The starting design is an antibody Fv modelled against ArsD, the arsenical resistance operon trans-acting repressor from Trichococcus. Residues are numbered sequentially along each chain, not by an antibody scheme.

Target sequence: MDIEYYVFDKTNAQSEKVEVAIEIMRSLSMYKDLFKDSNNYFLYSLKHSQKEFKENKDVWNLIETHGMDILPVVCIDKKIYKTKDVLSVEEMGALTNSAISYQIDDTSS

Starting design: VH: QVQLVQSGAEVKKPGASVKVSCKASGYTSIFIVDHWVRQAPGQGLEWMGYIYPPSGNTKYNEKFRGKATMTSDTSASTAYMELSSLRSDDTAVYYCARSNILRGDMDYWGQGTTVTVSS VL: DIVMTQSPSTLSASVGDRVTITCKASQDVDEYVAWYQQKPGKAPKLLISDATKLQSGVPSRFSGSGSGTEFTLTISSLQPDDFATYFCQQKEKFPLTFGQGTKLEIK

In silico complex, binder last:
Amino acid sequence: MDIEYYVFDKTNAQSEKVEVAIEIMRSLSMYKDLFKDSNNYFLYSLKHSQKEFKENKDVWNLIETHGMDILPVVCIDKKIYKTKDVLSVEEMGALTNSAISYQIDDTSS
Amino acid sequence: QVQLVQSGAEVKKPGASVKVSCKASGYTSIFIVDHWVRQAPGQGLEWMGYIYPPSGNTKYNEKFRGKATMTSDTSASTAYMELSSLRSDDTAVYYCARSNILRGDMDYWGQGTTVTVSS
Amino acid sequence: DIVMTQSPSTLSASVGDRVTITCKASQDVDEYVAWYQQKPGKAPKLLISDATKLQSGVPSRFSGSGSGTEFTLTISSLQPDDFATYFCQQKEKFPLTFGQGTKLEIK
Repeated sequence: MDIEYYVFDKTNAQSEKVEVAIEIMRSLSMYKDLFKDSNNYFLYSLKHSQKEFKENKDVWNLIETHGMDILPVVCIDKKIYKTKDVLSVEEMGALTNSAISYQIDDTSS
Repeated sequence: QVQLVQSGAEVKKPGASVKVSCKASGYTSIFIVDHWVRQAPGQGLEWMGYIYPPSGNTKYNEKFRGKATMTSDTSASTAYMELSSLRSDDTAVYYCARSNILRGDMDYWGQGTTVTVSS
Repeated sequence: DIVMTQSPSTLSASVGDRVTITCKASQDVDEYVAWYQQKPGKAPKLLISDATKLQSGVPSRFSGSGSGTEFTLTISSLQPDDFATYFCQQKEKFPLTFGQGTKLEIK
């Protein structure tokens, strides 16, 4: 499945929850071939990915009608899954590989 | 507390091969990858690729595909990089470096292994 | 491959100076740039992650800024320990690529 995050800014995240989710999604996108995982991970920011934002008509319509407070938006297989939130560790584990989500907690960062 | 200790300097003739080792001690995780980085004399740094020790999966910089072969021995906590068909322009310092993919950066480096190829 | 171009290649400065090293990417790399310090005969040392994030144990006189294609490393008041070579590195896309380095020399 394709998992897409649409966020406002990657470096000035709205909350600690969003900041952590951005770091995880970026790493999964970068290293997607590392694990036996058939999912694809995408991270788009309004600051750097305006083309991708506008090409997703559902996401762009939400921004135009509800403003930027609708972000972050999570899409799964091109369908809006969540607005104003990111995937929890539990949701990420259920949708992908649960071993990845457990090791995220173990990093002791 | 992670330490990367590399094998000693090597002097080789053209056409030979060399295998550099990188032994890790300290914490390990399923998110850790080991990178290999080359630095020719007086030159900058070149990323050669990474290996994921739990599975042995690799990603190579295409510049070094066929020249470098990366392997690992998880039971020994050791990564290896072999250079084949050595030429004089393979003379360089070879570093191993470790990153946690969730944190993203090479924050632990081995001391480097000098490989000298001379006729 | 994303080319990282540093300027200047060599920088002469005195203790106490403010110095700035610039790194330009050939395409947008978001904030995914790291900075390394390397002293002669030693491995590189990570200073800055994700353009601006100072690593633990790195003196606060070091700072990073930038996004997209232009990035800077700044040393606010140069100390004797800071004479070294500095490299930027992008991690937006494989292959990972480094800048050519900036040698910071004592004037």

The Fv sits across a target helix carrying E23, R26, S27 and M30, and over the loop that follows it. Heavy-chain V33, Y50, Y52 and I101 gather around a hydrophobic patch on that loop, formed by target Y31, L34 and F35, while light-chain F94 lies against target M30 and Y31. To one side, heavy-chain I30, F31 and L102 meet the target's C-terminal stretch. The other side is more polar: light-chain D30 forms a salt bridge with target K10, light-chain E31 with target K47, and light-chain K53 with target E19 and E23.

Each new design is made from the best so far, the incumbent, and judged against it. All structures and outcomes here come from computation, and none has been measured in the laboratory.

The first design, heavy-chain I101V/G104D, is a far poorer predicted binder. In the incumbent, heavy-chain I101 rests against target Y31, L34 and F35 and hydrogen-bonds through its backbone to target S27, while heavy-chain G104 has no consistent partner. Valine shortens the hydrophobic side chain, and aspartate adds charge where glycine allowed CDR-H3 to bend freely. Either could matter, but the new complex cannot be placed reliably enough to tell.

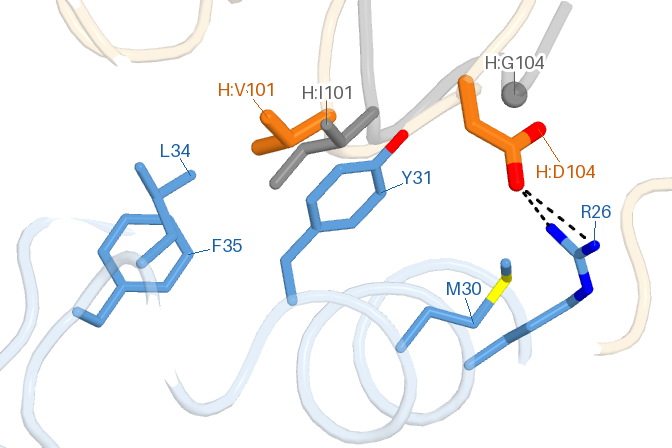
Heavy-chain I101V/G104D beside target R26, M30, Y31, L34 and F35, with old side chains in gray, new ones in orange and target residues in blue. Dashes in these pictures mark polar contacts in a single prediction; the text goes by what most predictions agree on, which may be fewer bonds.

Combining heavy-chain V33L with light-chain K91V gives a predicted loss. The longer leucine contacts target Y31 instead of L34. In the light chain, valine removes a positive charge from beside target R26 and makes a backbone hydrogen bond to it, but the lysine's packing is gone. Any relief of repulsion seems too small to offset the altered packing, and the starting design stays.

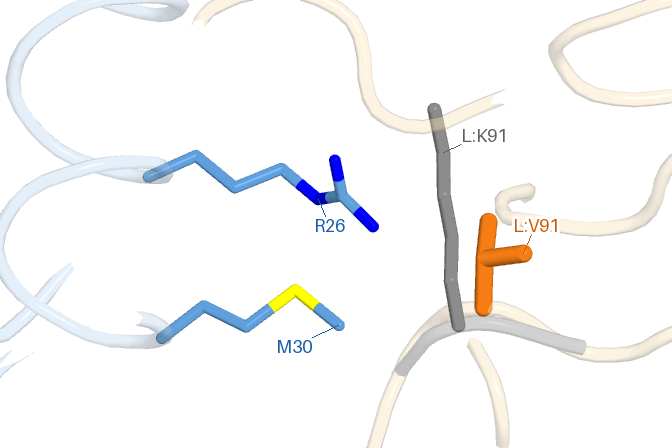
Light-chain K91V with target R26 and M30.

Heavy-chain S99Q with light-chain K91R leaves predicted binding about level. Glutamine hydrogen-bonds to target Y31, which serine only grazed, and arginine makes a backbone hydrogen bond to target R26 while keeping a like charge near it. However, heavy-chain V33 and N57 lose their packing and hydrogen bond, respectively, to target L34. The effects may cancel, and neither substitution is kept.

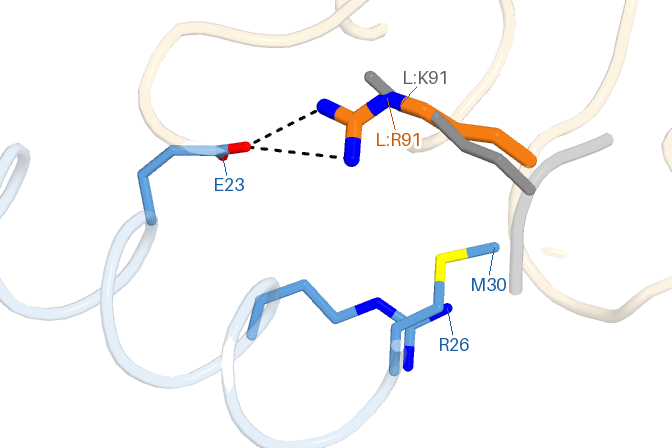
Light-chain K91R near target E23, R26 and M30.

Pairing heavy-chain I30Q with light-chain L96W makes no appreciable difference to the prediction. Glutamine gives up the isoleucine's contact with target Q103, whereas the large tryptophan ring turns a marginal contact with target M30 into real packing. A salt bridge also appears between heavy-chain R103 and target E23, but heavy-chain V33 leaves target L34. The incumbent stands.

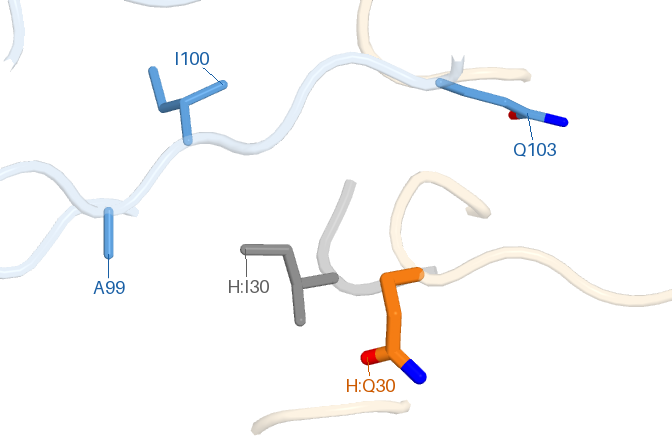
Heavy-chain I30Q beside target A99, I100 and Q103.

Heavy-chain S99G/N100I is a poorer predicted binder and is dropped. The original residues lightly brush target Y31 and T107, respectively, and their replacements make no lasting contact. Neighbouring heavy-chain I101 trades packing against target F35 for S27, and heavy-chain L102 meets target E23. The substituted positions may therefore help shape CDR-H3 even when they touch little themselves.

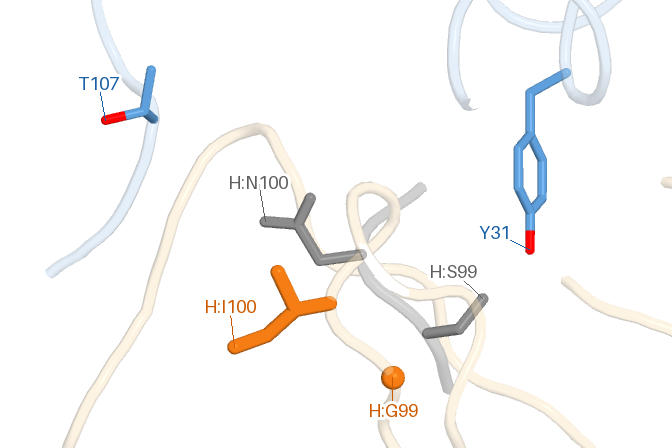
Heavy-chain S99G/N100I with target Y31 and T107.

Heavy-chain N57T together with light-chain E92D brings a predicted gain. The asparagine hydrogen-bonded to the backbone of target L34; threonine, with its methyl group, packs against that hydrophobic residue instead. The aspartate remains peripheral, but now skims the oppositely charged target R26 as well as M30. Light-chain Y32 and D50 also pick up target T11. Neither substitution can be credited alone, and both pass into the new incumbent.

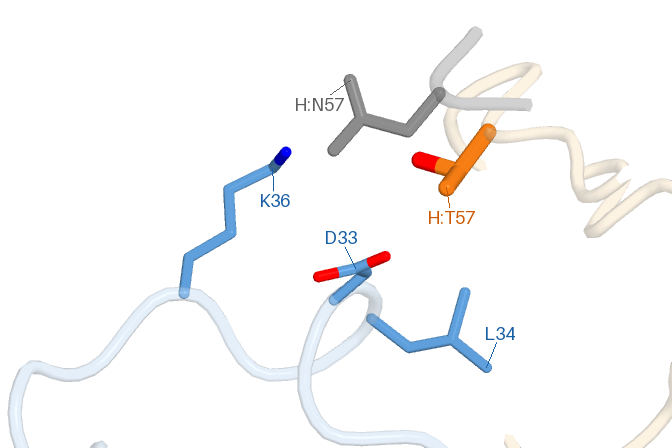
Heavy-chain N57T beside target D33, L34 and K36.

Heavy-chain V33Y with light-chain K91M produces a large predicted loss. In the incumbent, the valine lies against target Y31 and the lysine's backbone hydrogen-bonds to target R26. The new design has no dependable binding geometry, so crowding by the bulky tyrosine is only a conjecture. As with the earlier changes at these positions, enlarging the valine while neutralizing the lysine is set aside.

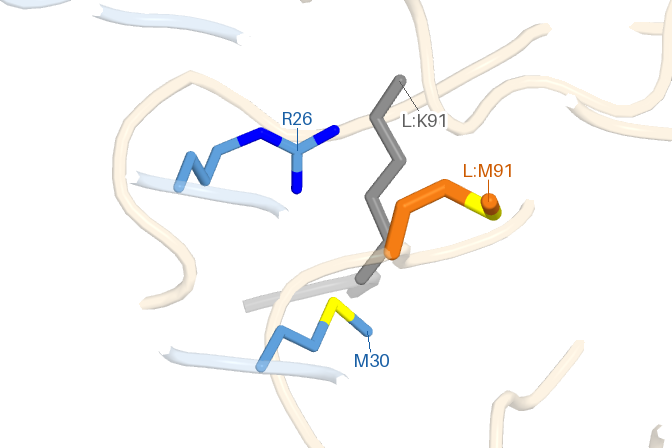
Light-chain K91M with target R26 and M30.

With heavy-chain F31L and light-chain K93L, predicted binding is essentially unchanged. The heavy-chain leucine contacts target I104 where phenylalanine contacted target Q103, and light-chain position 93 scarcely reaches target M30 with either side chain. Light-chain Y32 slips off target T11. The pair is not adopted.

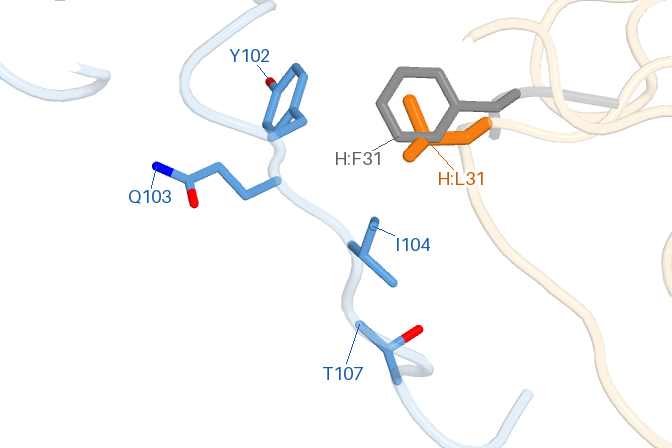
Heavy-chain F31L among target Y102, Q103, I104 and T107.

Heavy-chain F31L, now paired with light-chain D30E, makes a better predicted binder and becomes the incumbent. Here the leucine keeps target Q103 and adds T107. Glutamate preserves the aspartate's salt bridge to target K10 and its packing against target K10 and H48. Since heavy-chain F31L gave no advantage with its previous partner, the longer acid may help by reaching the lysine more comfortably, although its unchanged contacts do not show this.

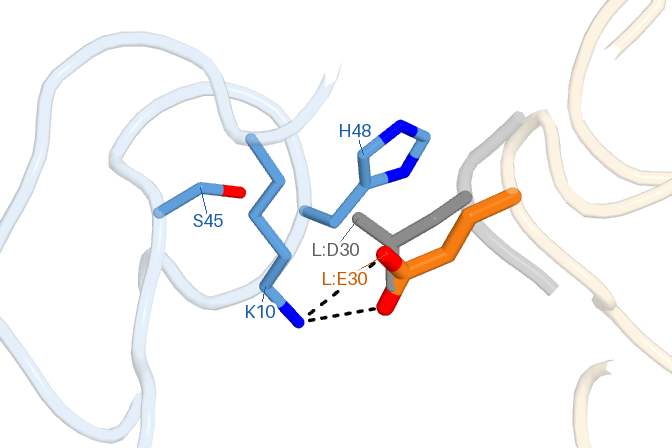
Light-chain D30E near target K10, S45 and H48.

Heavy-chain I101L with light-chain K93L registers a predicted loss. Isoleucine fits against target S27, Y31 and F35; leucine keeps Y31 and makes a backbone hydrogen bond to S27, but exchanges F35 for L34. Light-chain position 93 again hardly meets the target. The likelier cause is the different branching of the heavy-chain side chain, since equal size does not guarantee equal fit. Both substitutions are discarded.

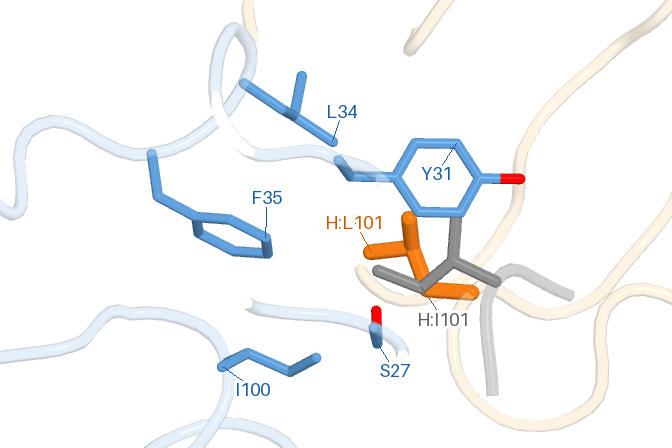
Heavy-chain I101L with target S27, Y31, L34 and F35.

Light-chain E30D/D92E, which restores both starting acids, is a poorer predicted binder. Aspartate at position 30 retains the salt bridge to target K10 and even adds a hydrogen bond to target H48. At position 92, however, the incumbent's aspartate has by now formed a salt bridge with target R26, which glutamate only brushes. Charge is unchanged, so side-chain length probably matters, most visibly at position 92. Light-chain E30 and D92 remain.

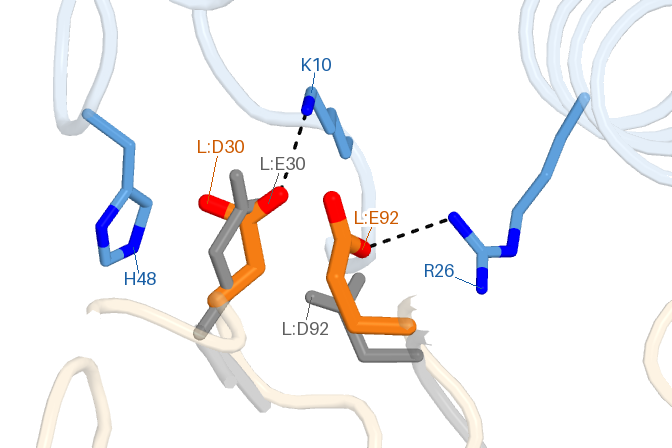
Light-chain E30D/D92E with target K10, R26 and H48.

Heavy-chain I30N/S99Y yields a predicted gain, and the Fv shifts on the target. Asparagine leaves target Q103 for a faint touch of target S98 and A99. Tyrosine reaches much farther than serine, hydrogen-bonding to target S27 and lying against both S27 and Y31. Heavy-chain H35 now engages target Y31 as heavy-chain I101 releases it, and heavy-chain V33 regains target L34. A ring with a polar tip plausibly suits this partly polar, partly aromatic surface, though its effect is not isolated. Both substitutions are carried forward.

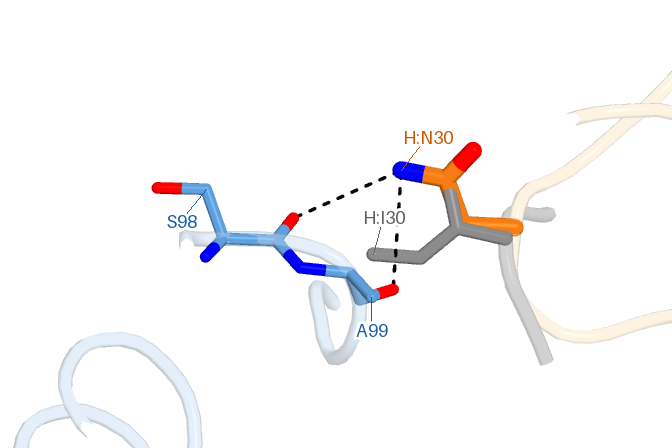
Heavy-chain I30N near target S98 and A99, with the old binder laid onto the new pose.

Heavy-chain N30I/G104R is a much poorer predicted binder. The restored isoleucine contacts target A99, I100 and Q103. Arginine presses against target E23 and R26 where glycine hardly reached the helix, bringing positive charges together, and heavy-chain Y99 loses its packing with target S27. Crowding and repulsion may outweigh the added contacts. The incumbent is retained.

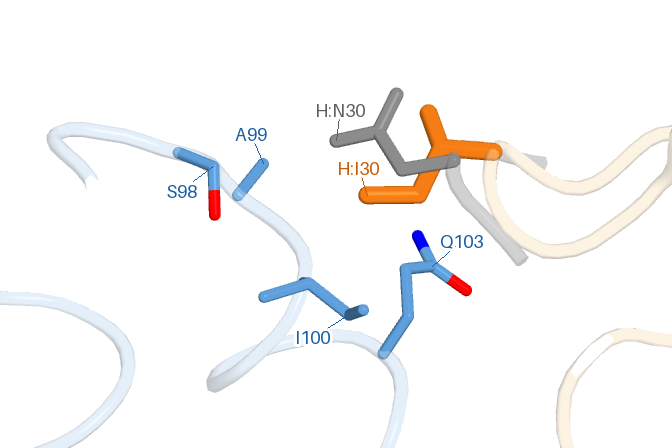
Heavy-chain N30I beside target S98, A99, I100 and Q103.

Light-chain Y32L/S56R comes out about even in predicted binding. Leucine keeps the tyrosine's contact with target R26 but not those with target K10 and T11, and arginine just reaches target S108 from a previously idle position. A new backbone hydrogen bond from heavy-chain G104 to target R26 and packing of light-chain E30 against target K10 may compensate. Neither substitution is taken up.

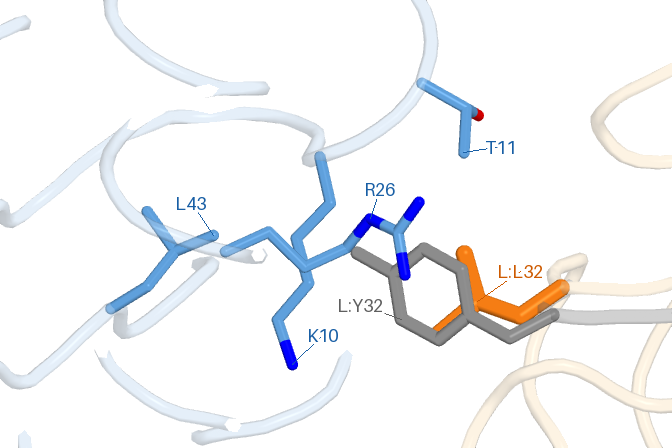
Light-chain Y32L with target K10, T11, R26 and L43.

Heavy-chain Y99I with light-chain E30L gives a steep predicted loss and is rejected. Isoleucine cannot supply the tyrosine's hydrogen bond to target S27 and only grazes target Y31. Leucine still lies against target H48 but forfeits the salt bridge to target K10. The Fv shifts, and heavy-chain Y52 and S55 come away from target F35 and K36. Either lost polar interaction could contribute.

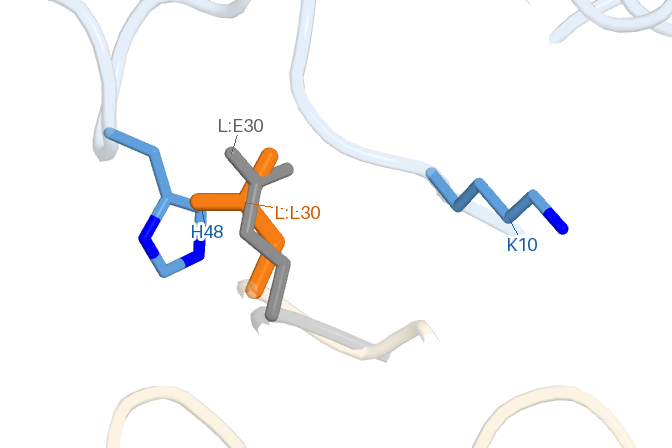
Light-chain E30L beside target K10 and H48.

For heavy-chain N30I/Y99R, the result is a far poorer predicted binder. Isoleucine returns to target Q103. Arginine hydrogen-bonds to target Y31 and contacts target M30, but abandons target S27 and places its charge near target R26. Heavy-chain V33, H35 and Y52 lose their packing against target L34, Y31 and F35, respectively, which suggests that a flexible cation supports this patch less well than the ring does. The incumbent holds.

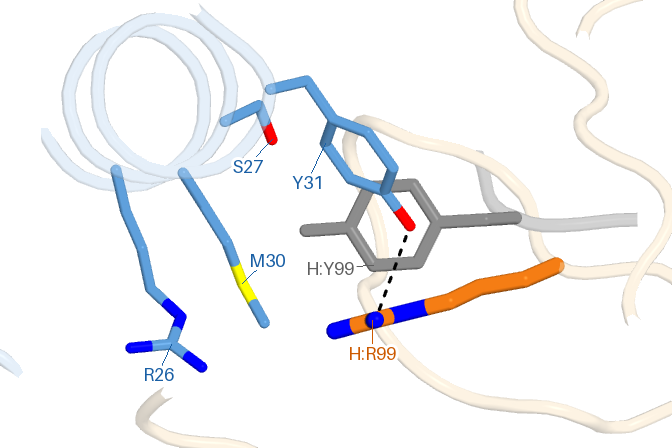
Heavy-chain Y99R among target R26, S27, M30 and Y31.

Heavy-chain S29W with light-chain E30Q brings neither a predicted gain nor a loss, and is not kept. Heavy-chain position 29 makes no persistent contact with either side chain. Glutamine stays against target H48 and replaces the salt bridge to target K10 with a hydrogen bond, suggesting that a neutral polar partner can serve this lysine.

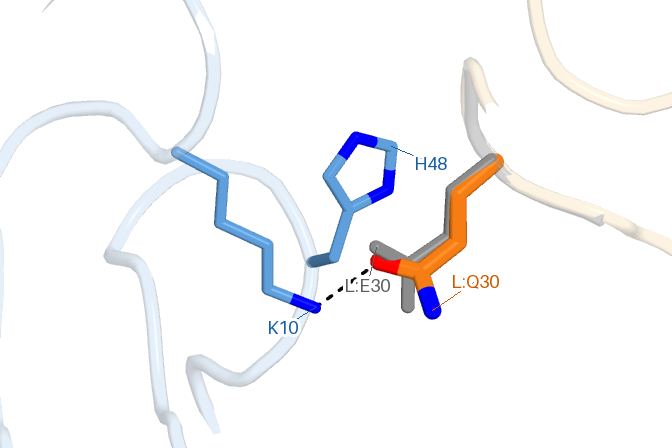
Light-chain E30Q beside target K10 and H48.

The best design overall carries heavy-chain I30N/F31L/N57T/S99Y and light-chain D30E/E92D. It is a far better predicted binder than the start, and its interface is modelled with confidence.

Final design: VH: QVQLVQSGAEVKKPGASVKVSCKASGYTSNLIVDHWVRQAPGQGLEWMGYIYPPSGTTKYNEKFRGKATMTSDTSASTAYMELSSLRSDDTAVYYCARYNILRGDMDYWGQGTTVTVSS VL: DIVMTQSPSTLSASVGDRVTITCKASQDVEEYVAWYQQKPGKAPKLLISDATKLQSGVPSRFSGSGSGTEFTLTISSLQPDDFATYFCQQKDKFPLTFGQGTKLEIK

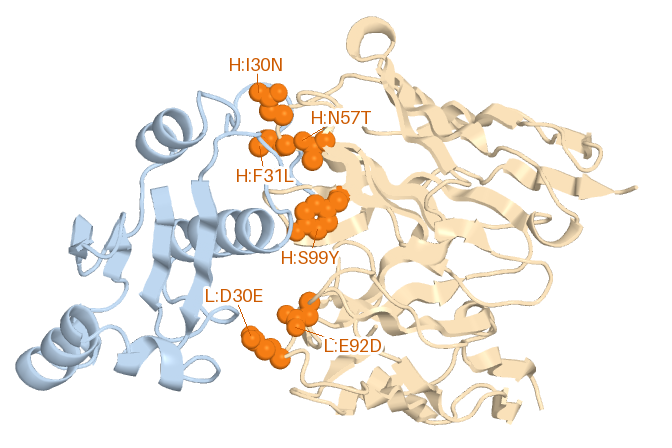
The whole final complex, with the target in pale blue, the binder in pale orange and side chains that differ from the start as orange spheres.

Because substitutions came in pairs, preferences at single positions remain inferences. At the centre, the predictions favor close coverage of target S27, Y31, L34 and F35: a hydrogen-bonding aromatic residue, tyrosine, at heavy-chain 99, with beta-branched heavy-chain V33, T57 and I101 around it. The rings of heavy-chain H35, Y50 and Y52 and light-chain F94 complete this surface, though they were never varied, and heavy-chain L31 and L102 provide aliphatic contact with target Y102.

On the polar side, the predictions favor glutamate or glutamine at light-chain 30 for target K10, and the shorter acid, aspartate, at light-chain 92 near target R26. Light-chain E31 remains the partner of target K47 and H48, while peripheral heavy-chain 29 and light-chain 56 appear tolerant but offer little. The predictions disfavor designs that replace heavy-chain G104 with a charged residue, exchange heavy-chain Y99 for an aliphatic or basic one, reshape heavy-chain I101, make light-chain 30 hydrophobic, or enlarge heavy-chain V33 while removing the charge of light-chain K91.